The target is the molybdopterin synthase sulfur carrier subunit from Phycisphaerae bacterium.

Target sequence: MAEDKLSCKVLFFAAAAEAVGEREQTITVGIGSTVADVFDHFASMHTALTSLQQTCAFAIDEKLVHIDTEVTDGCTMAVLPPVSGG

Starting minibinder: SFDFEEAFERARDEILERVLESDAFRERFPDLDEEELERLARRALEKLYEVMSRYRDEFKSERMLSIIMVAGFLQAANGDDPEEAVEEYLEELR

Computed backbone of the complex, before any changes:
């Protein structure tokens, strides 16, 4: 029997894509996991992401969310860092 | 067919709803009451409209527009010019 887990696709943009080295990854997390939990997982593997968390915007299925929002099975989460002007 | 104005209005309304319902967004602007926060968000979205409408012909889908709105909203709400973010995300989403 499958554990209580969710599948989430994560899209990395701009500096986040540079930090991870990929633009897209899929993750399996426990039910009740939040945007913050998903982000922290990738930050544990890619330390350059750690400094971005407080400045990124986040979306689930193209809608603005905050870091305490729970992810849902089959959702797409976007990590959207700010882009500095010249 | 894609309609920039309709898509912008839907994304704008969704962002406003999220901002006004979320304690986390109030925590980002702790000196503002609810009315001030709504005015800030509306001003940010007006700035985004001004910028994004200059690139109207480059938006090809509601998905593209919605992502760029989210990406630019927080920068605009913080008082930064969102134009370079709009340009960068348009290029990434082509």
């Amino acid at each position: 029997m499958a554990e209580d887990k969710l599948s989430c696709k994560v899209l990395f943009f701009a500096a986040a894509a540079e930090a991870v080295g990929e633009r897209e990854q899929t993750i399996t997390v426990g039910i009740g996991s939040t945007v913050a939990d998903v982000f922290d997982h990738f930050a544990s593997m890619h330390t350059a992401l750690t400094s971005l968390q407080q400045t990124c915007a986040f979306a689930i299925d193209e809608k603005l969310v905050h870091i305490d929002t729970e992810v849902t099975d089959g959702c797409t989460m976007a990590v959207l860092p700010p882009v500095s002007g010249g | 067919s894609f309609d920039f104005e309709e898509a912008f209005e839907r994304a704008r309304d969704e962002i406003l709803e999220r901002v006004l319902e979320s304690d986390a967004f109030r925590e980002r602007f702790p000196d503002l009451d609810e009315e001030e926060l709504e005015r800030l968000a509306r001003r940010a979205l007006e700035k985004l409209y001004e910028v994004m409408s200059r690139y109207r012909d480059e938006f090809k889908s509601e998905r593209m527009l919605s992502i760029i709105m989210v990406a630019g909203f927080l920068q605009a709400a913080n008082g930064d010019d969102p134009e370079e973010a709009v340009e960068e995300y348009l290029e990434e989403l082509r």

All structures and changes in binding described here come from prediction, not measurement.

What does R18L+Q75H do to the starting binder, our initial working design? Its Arg18 grazes target Lys63, Leu64 and Val65, while Gln75, in helix 4, rests on target Pro82 and hydrogen-bonds to the Val83 backbone.

The mutant is predicted to bind far worse, and no reliable complex emerges. Histidine may be unable to reproduce the glutamine's hydrogen bond, though either mutation could be responsible.

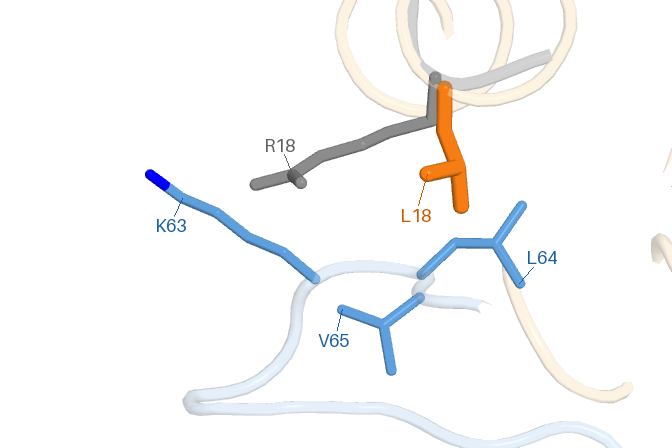
R18L, overlaid on the working design's pose near target Lys63, Leu64 and Val65, with the old side chain gray, the new one orange and target residues blue. These views use one predicted model apiece and draw its polar contacts as dashes; the text follows the consensus of the predictions, so the two can differ.

How does R18P+F25D+F73Y fare? Binder Arg18 lies at the edge of the interface, and Phe25 and Phe73 both press against target Leu64.

It comes out far behind in the prediction, without a dependable pose. Proline can disrupt helix 1, and the other mutations put a charge and a hydroxyl near a hydrophobic leucine. Any of these could be costly.

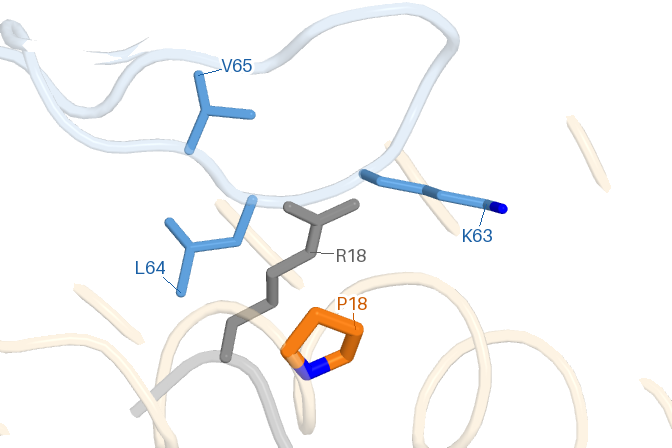
R18P, superimposed on the working design's pose beside target Lys63, Leu64 and Val65.

What about R28G+Q75A+E92D? Binder Arg28 brushes target Gln54 and Cys56, and Gln75 bonds to the target's Val83 backbone. Glu92, in helix 5, touches target Phe13 and hydrogen-bonds to the Ala14 backbone.

Predicted binding is much worse, and the binder's placement is uncertain. Alanine has no side-chain hydrogen bond to offer and glycine may loosen helix 2, but the mutations cannot be judged separately here.

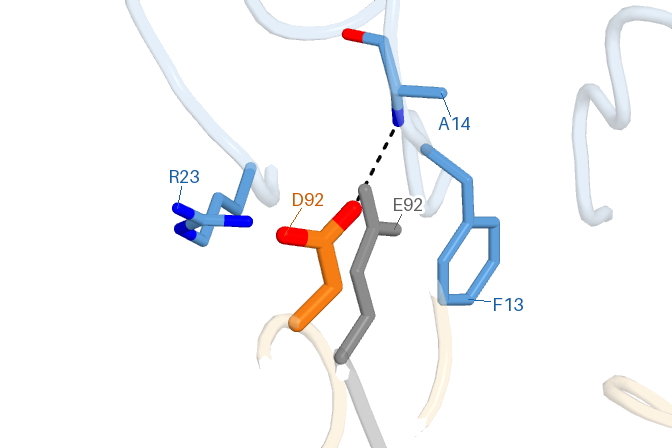
E92D with target Phe13, Ala14 and Arg23.

Where does R18H+V70T+Y89R land? Binder Arg18 makes only glancing contact, while Val70 sits against target Leu64 and Leu80. Tyr89 lies against target Phe13, Leu80 and Val83 and hydrogen-bonds to the Pro81 backbone.

The prediction puts it far behind and yields no trustworthy complex. Threonine and arginine both bring polarity to a largely hydrophobic surface, which probably suits them poorly.

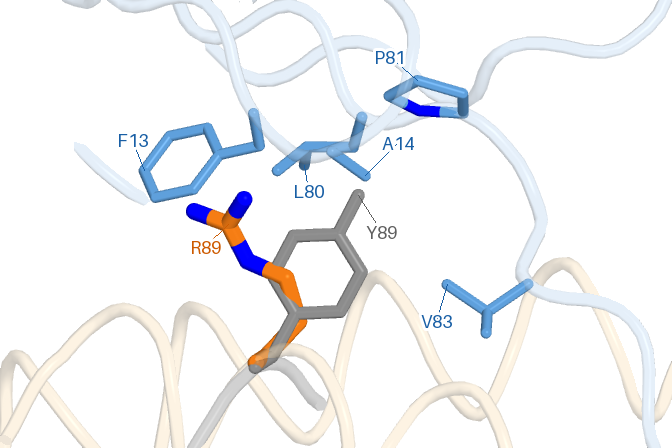
Y89R, laid onto the working design's pose among target Phe13, Ala14, Leu80, Pro81 and Val83.

How does A71E+Y89Q compare? Binder Ala71 and Tyr89 both touch target Leu80, and the tyrosine also bonds to the target's Pro81 backbone.

This mutant is predicted to bind much worse, with no settled pose. Glutamate may force a charge against the target's leucine, while glutamine lacks the tyrosine's broad ring and its reach.

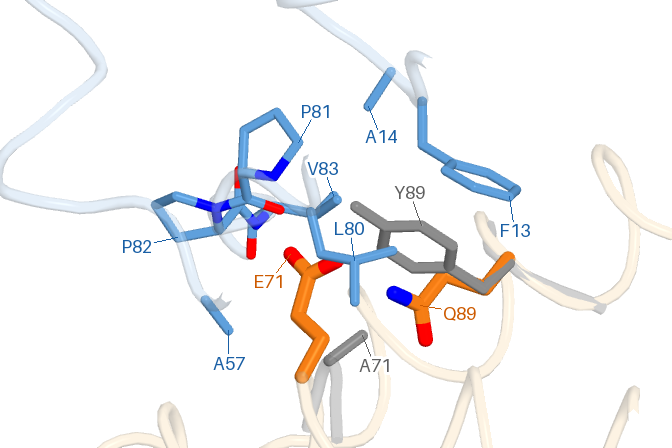
Y89Q and A71E, overlaid on the working design's pose near target Phe13, Ala57, Leu80, Pro81 and Val83.

What follows from R18A+Q75Y+Y89F? Binder Arg18 skims target Lys63 through Val65, while Gln75 and Tyr89 hydrogen-bond to the target backbone at Val83 and Pro81, respectively.

It falls far behind in the prediction, and no convincing complex forms. Phenylalanine keeps the ring at position 89 but lacks the hydroxyl, and tyrosine at 75 is much bulkier than glutamine. Both backbone bonds may be lost together.

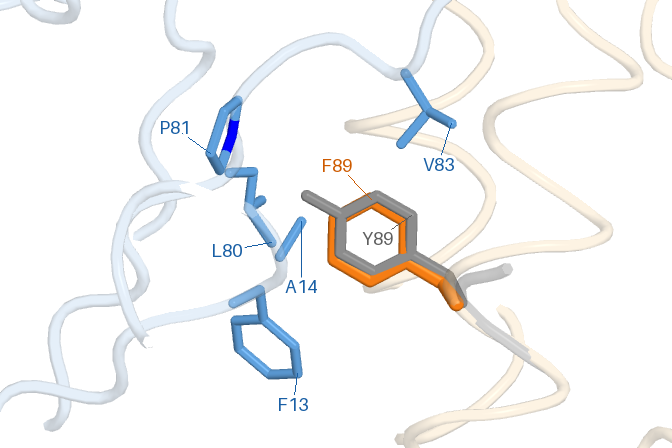
Y89F, superimposed on the working design's pose with target Phe13, Ala14, Leu80, Pro81 and Val83.

What does I15Y do alone? Binder Ile15, in helix 1, leans on target Leu64.

The mutant is predicted to bind far worse and cannot be placed reliably. Here a single mutation is responsible. The larger ring may crowd the target's leucine or disturb the binder helices around it.

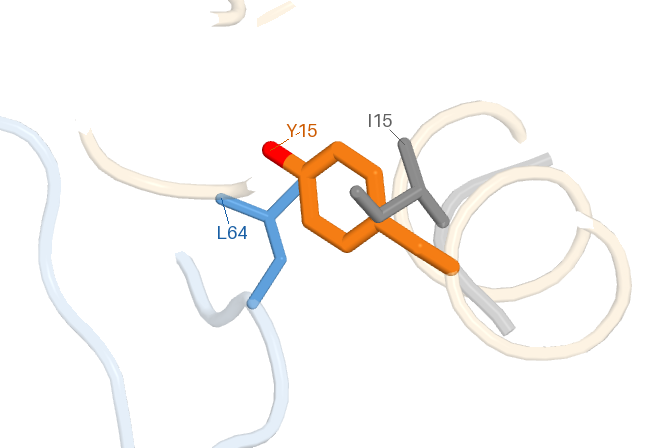
I15Y, laid onto the working design's pose beside target Leu64.

How does E14W+F25W+E84T turn out? Binder Glu14 touches target Lys63 and Phe25 touches target Leu64, while Glu84 contacts target Gly85 and hydrogen-bonds to its backbone.

Predicted binding is much worse, and the pose is unresolved. The tryptophans may be too bulky for this edge of the site, or threonine too short to reach the target's glycine.

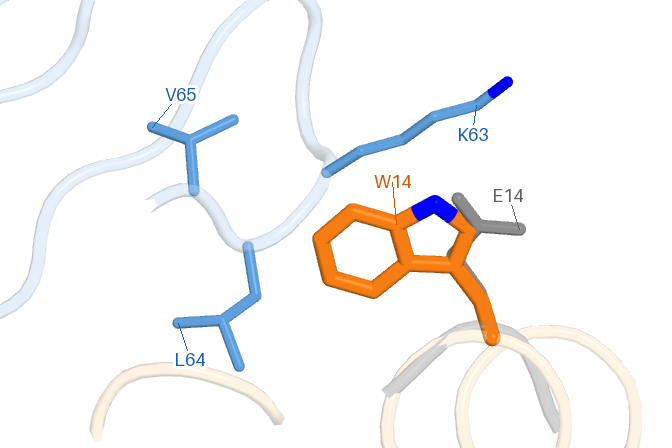
E14W, overlaid on the working design's pose near target Lys63, Leu64 and Val65.

What happens with E92D by itself? Binder Glu92 contacts target Phe13 and the Ala14 backbone.

This mutant comes out far ahead in the prediction and becomes the working design. Asp92 keeps those contacts and adds a salt bridge to target Arg23. The charge pairing may help, though it is a thin explanation for so large a gain. The earlier loss with R28G+Q75A+E92D now points toward the other two mutations.

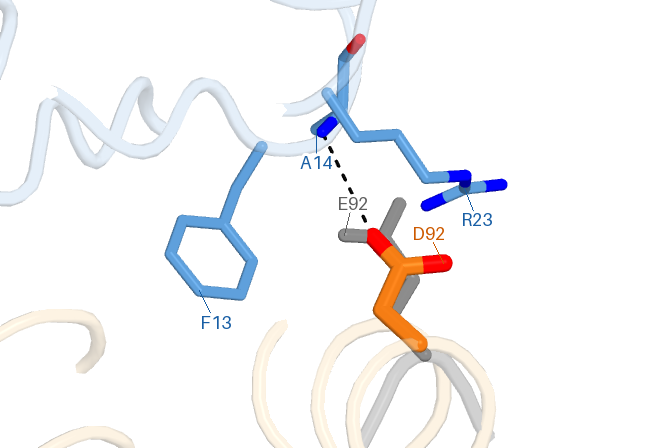
E92D beside target Phe13, Ala14 and Arg23.

What is the effect of D80Y+E88R+D92E? Binder Asp80, in a loop, has no lasting target contact, Glu88 touches target Val83, and Asp92 meets target Phe13, Ala14 and Arg23.

The mutant is predicted to bind better, and all three mutations carry forward. Tyr80 reaches target Gly86. Arg88 lies against target Ala14 and Val83 and forms a salt bridge with Glu18, so the charge reversal plausibly complements this acidic spot. The restored Glu92 keeps the aspartate's contacts, including the salt bridge, which therefore does not require the shorter acid. Binder Ser66 also picks up target Glu62, and binder Glu84 bonds to target Ser84. No one mutation can claim the gain.

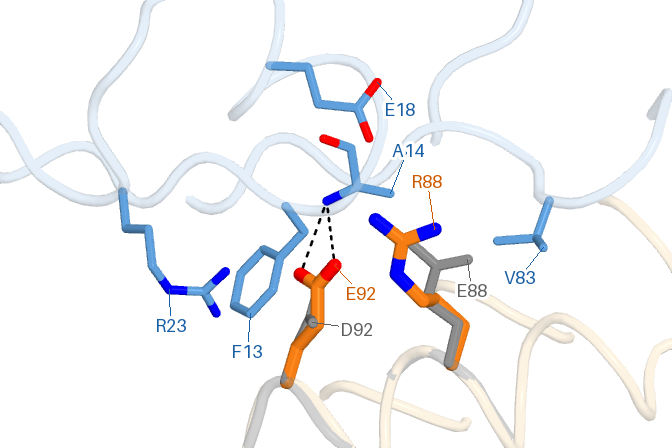
D92E and E88R with target Phe13, Ala14, Glu18, Arg23 and Val83.

What comes of V70I+L74N, both in helix 4? In the working design, Val70 touches target Ala59, Leu64 and Leu80, and Leu74 rests on target Ala57.

The pair comes out ahead in the prediction, giving a new working design. Ile70 stays against both leucines and trades Ala59 for target Lys63. Asn74 keeps Ala57 and hydrogen-bonds to the target backbone at Thr55 and Leu80, which leucine's side chain cannot do. Binder Asn78 now bonds to the Thr55 backbone too, and Arg18 settles onto target Leu64, while binder Ile15, Ser66 and Ala71 lose contacts. The new hydrogen bonds and fuller hydrophobic side chain may both contribute.

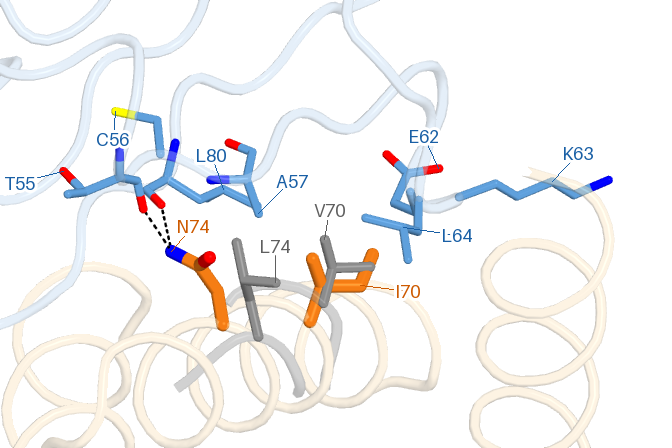
V70I and L74N among target Thr55, Ala57, Lys63, Leu64 and Leu80.

How does R63K+Y80D+Y89W perform? Binder Arg63 forms a salt bridge with target Glu62, and Tyr80 now lies on target Pro82 and Ser84. Tyr89 covers target Phe13, Leu80 and Val83 and bonds to the Pro81 backbone.

It is predicted to bind far worse. Lys63 of the binder still touches target Glu62 but without the salt bridge, and Asp80 makes no stable contact. Trp89 keeps the hydrophobic contacts but loses the hydrogen bond. Binder Asn74 also loses its bond to target Leu80, and Asn78 lets go of target Thr55, suggesting that the disturbance spreads to helix 4.

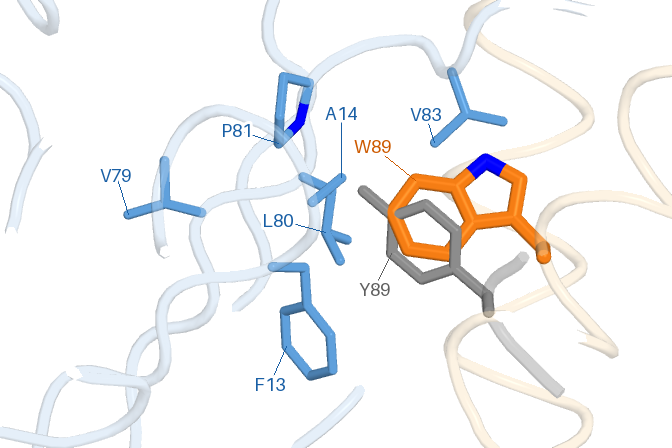
Y89W with target Phe13, Leu80, Pro81 and Val83.

What does R63K+D81N+E92D do? Binder Arg63 pairs with target Glu62, and Asp81 has no regular target partner. Glu92 pairs with target Arg23 and bonds to the Ala14 backbone.

The prediction is about level, so the working design stays. Both salt bridges disappear, Asp92 retains its backbone bond, and Asn81 remains out of contact. Neither bridge seems essential here, which shifts suspicion for the previous mutant's loss toward Y80D and Y89W.

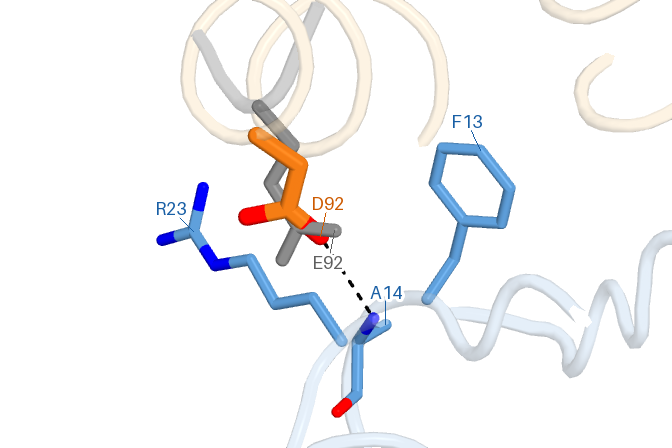
E92D near target Phe13, Ala14 and Arg23.

Where does N74Q+Q75A stand? Binder Asn74 bonds to the target backbone at Thr55 and Leu80, while Gln75 touches target Pro82 and Val83 and bonds to the latter's backbone.

It ends up far behind in the prediction. The longer Gln74 keeps the Thr55 bond and touches target Cys56 and Ala57, but misses Leu80. Ala75 loses steady contact, and binder Asn78 leaves target Thr55 and Pro82. Binder Arg28 gains a bond to the target's Gln54 backbone and Ala85 meets target Val83, but these apparently cannot replace the polar network of helix 4.

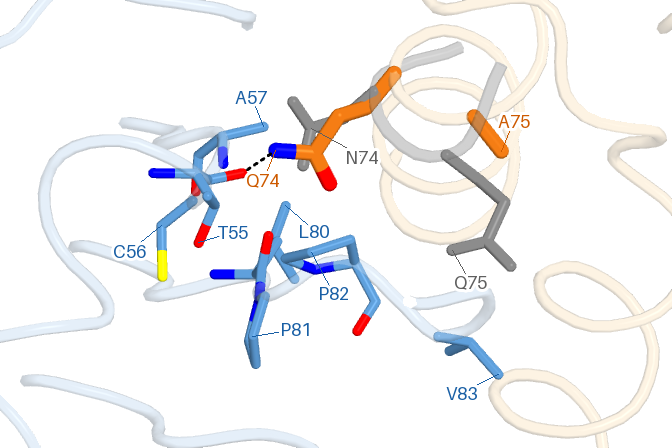
N74Q and Q75A with target Thr55, Cys56, Ala57, Leu80, Pro82 and Val83.

What about N78S+Y89E+E92Y? Binder Asn78 bonds to the target's Thr55 backbone and touches Pro82, Tyr89 spans target Phe13, Leu80 and Val83, and Glu92 engages target Ala14 and Arg23.

Predicted binding is much worse, with no credible pose. Serine may fall short of the backbone, glutamate puts a charge on a hydrophobic patch, and tyrosine removes the acid facing the target's arginine. Their shares of the loss are unknown.

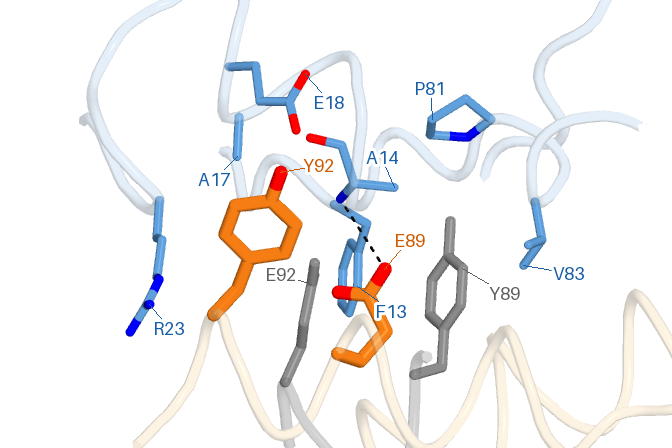
Y89E and E92Y near target Phe13, Ala14, Arg23, Pro81 and Val83.

What does E92D alone do to the present working design? Binder Glu92 bonds to the target's Ala14 backbone and forms a salt bridge with Arg23.

Predicted binding is essentially unchanged, and Glu92 stays. Aspartate makes the same contacts, so either acid appears to serve. A mutation's effect can depend on the design that receives it.

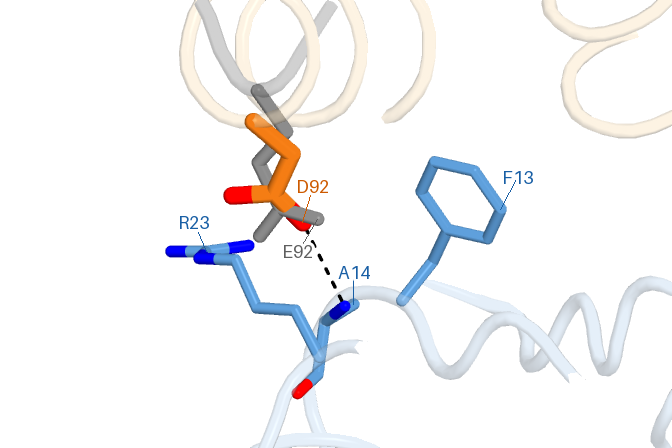
E92D alongside target Phe13, Ala14 and Arg23.

The best design overall carries V70I+L74N+D80Y+E88R, with position 92 back at its original glutamate. It is predicted to bind far better than the start, through a confidently modelled interface.

Final sequence: SFDFEEAFERARDEILERVLESDAFRERFPDLDEEELERLARRALEKLYEVMSRYRDEFKSERMLSIIMIAGFNQAANGYDPEEAVERYLEELR

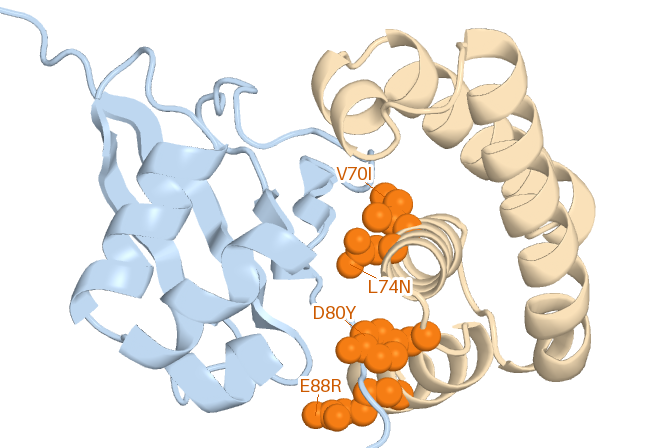
The final complex, with the target pale blue, the binder pale orange and side chains that differ from the start as orange spheres.

For this target, the predictions favor hydrophobic packing ringed by hydrogen bonds to the backbone. Binder Phe25 and Ile70 cover target Leu64, while Ile70, Tyr89 and Leu93 share the surface around target Leu80 and Phe13. Tyrosine at binder position 89 supplies both a ring and a hydroxyl for the target's Pro81 backbone. The amides of binder Asn74, Gln75 and Asn78 meet the target backbone at Thr55, Leu80 and Val83. Every mutant replacing Tyr89 or Gln75 is predicted to bind far worse, although neither is changed alone.

Around the rim, the predictions favor an acid of either length at binder position 92 and, with less certain individual credit, arginine at 88 facing target Glu18 and tyrosine at 80 over target Pro82 and Ser84. They weigh against tyrosine at binder position 15 and, more tentatively, against extra bulk near target Leu64, charges on the hydrophobic surface, and changes in the length of the amides in helix 4.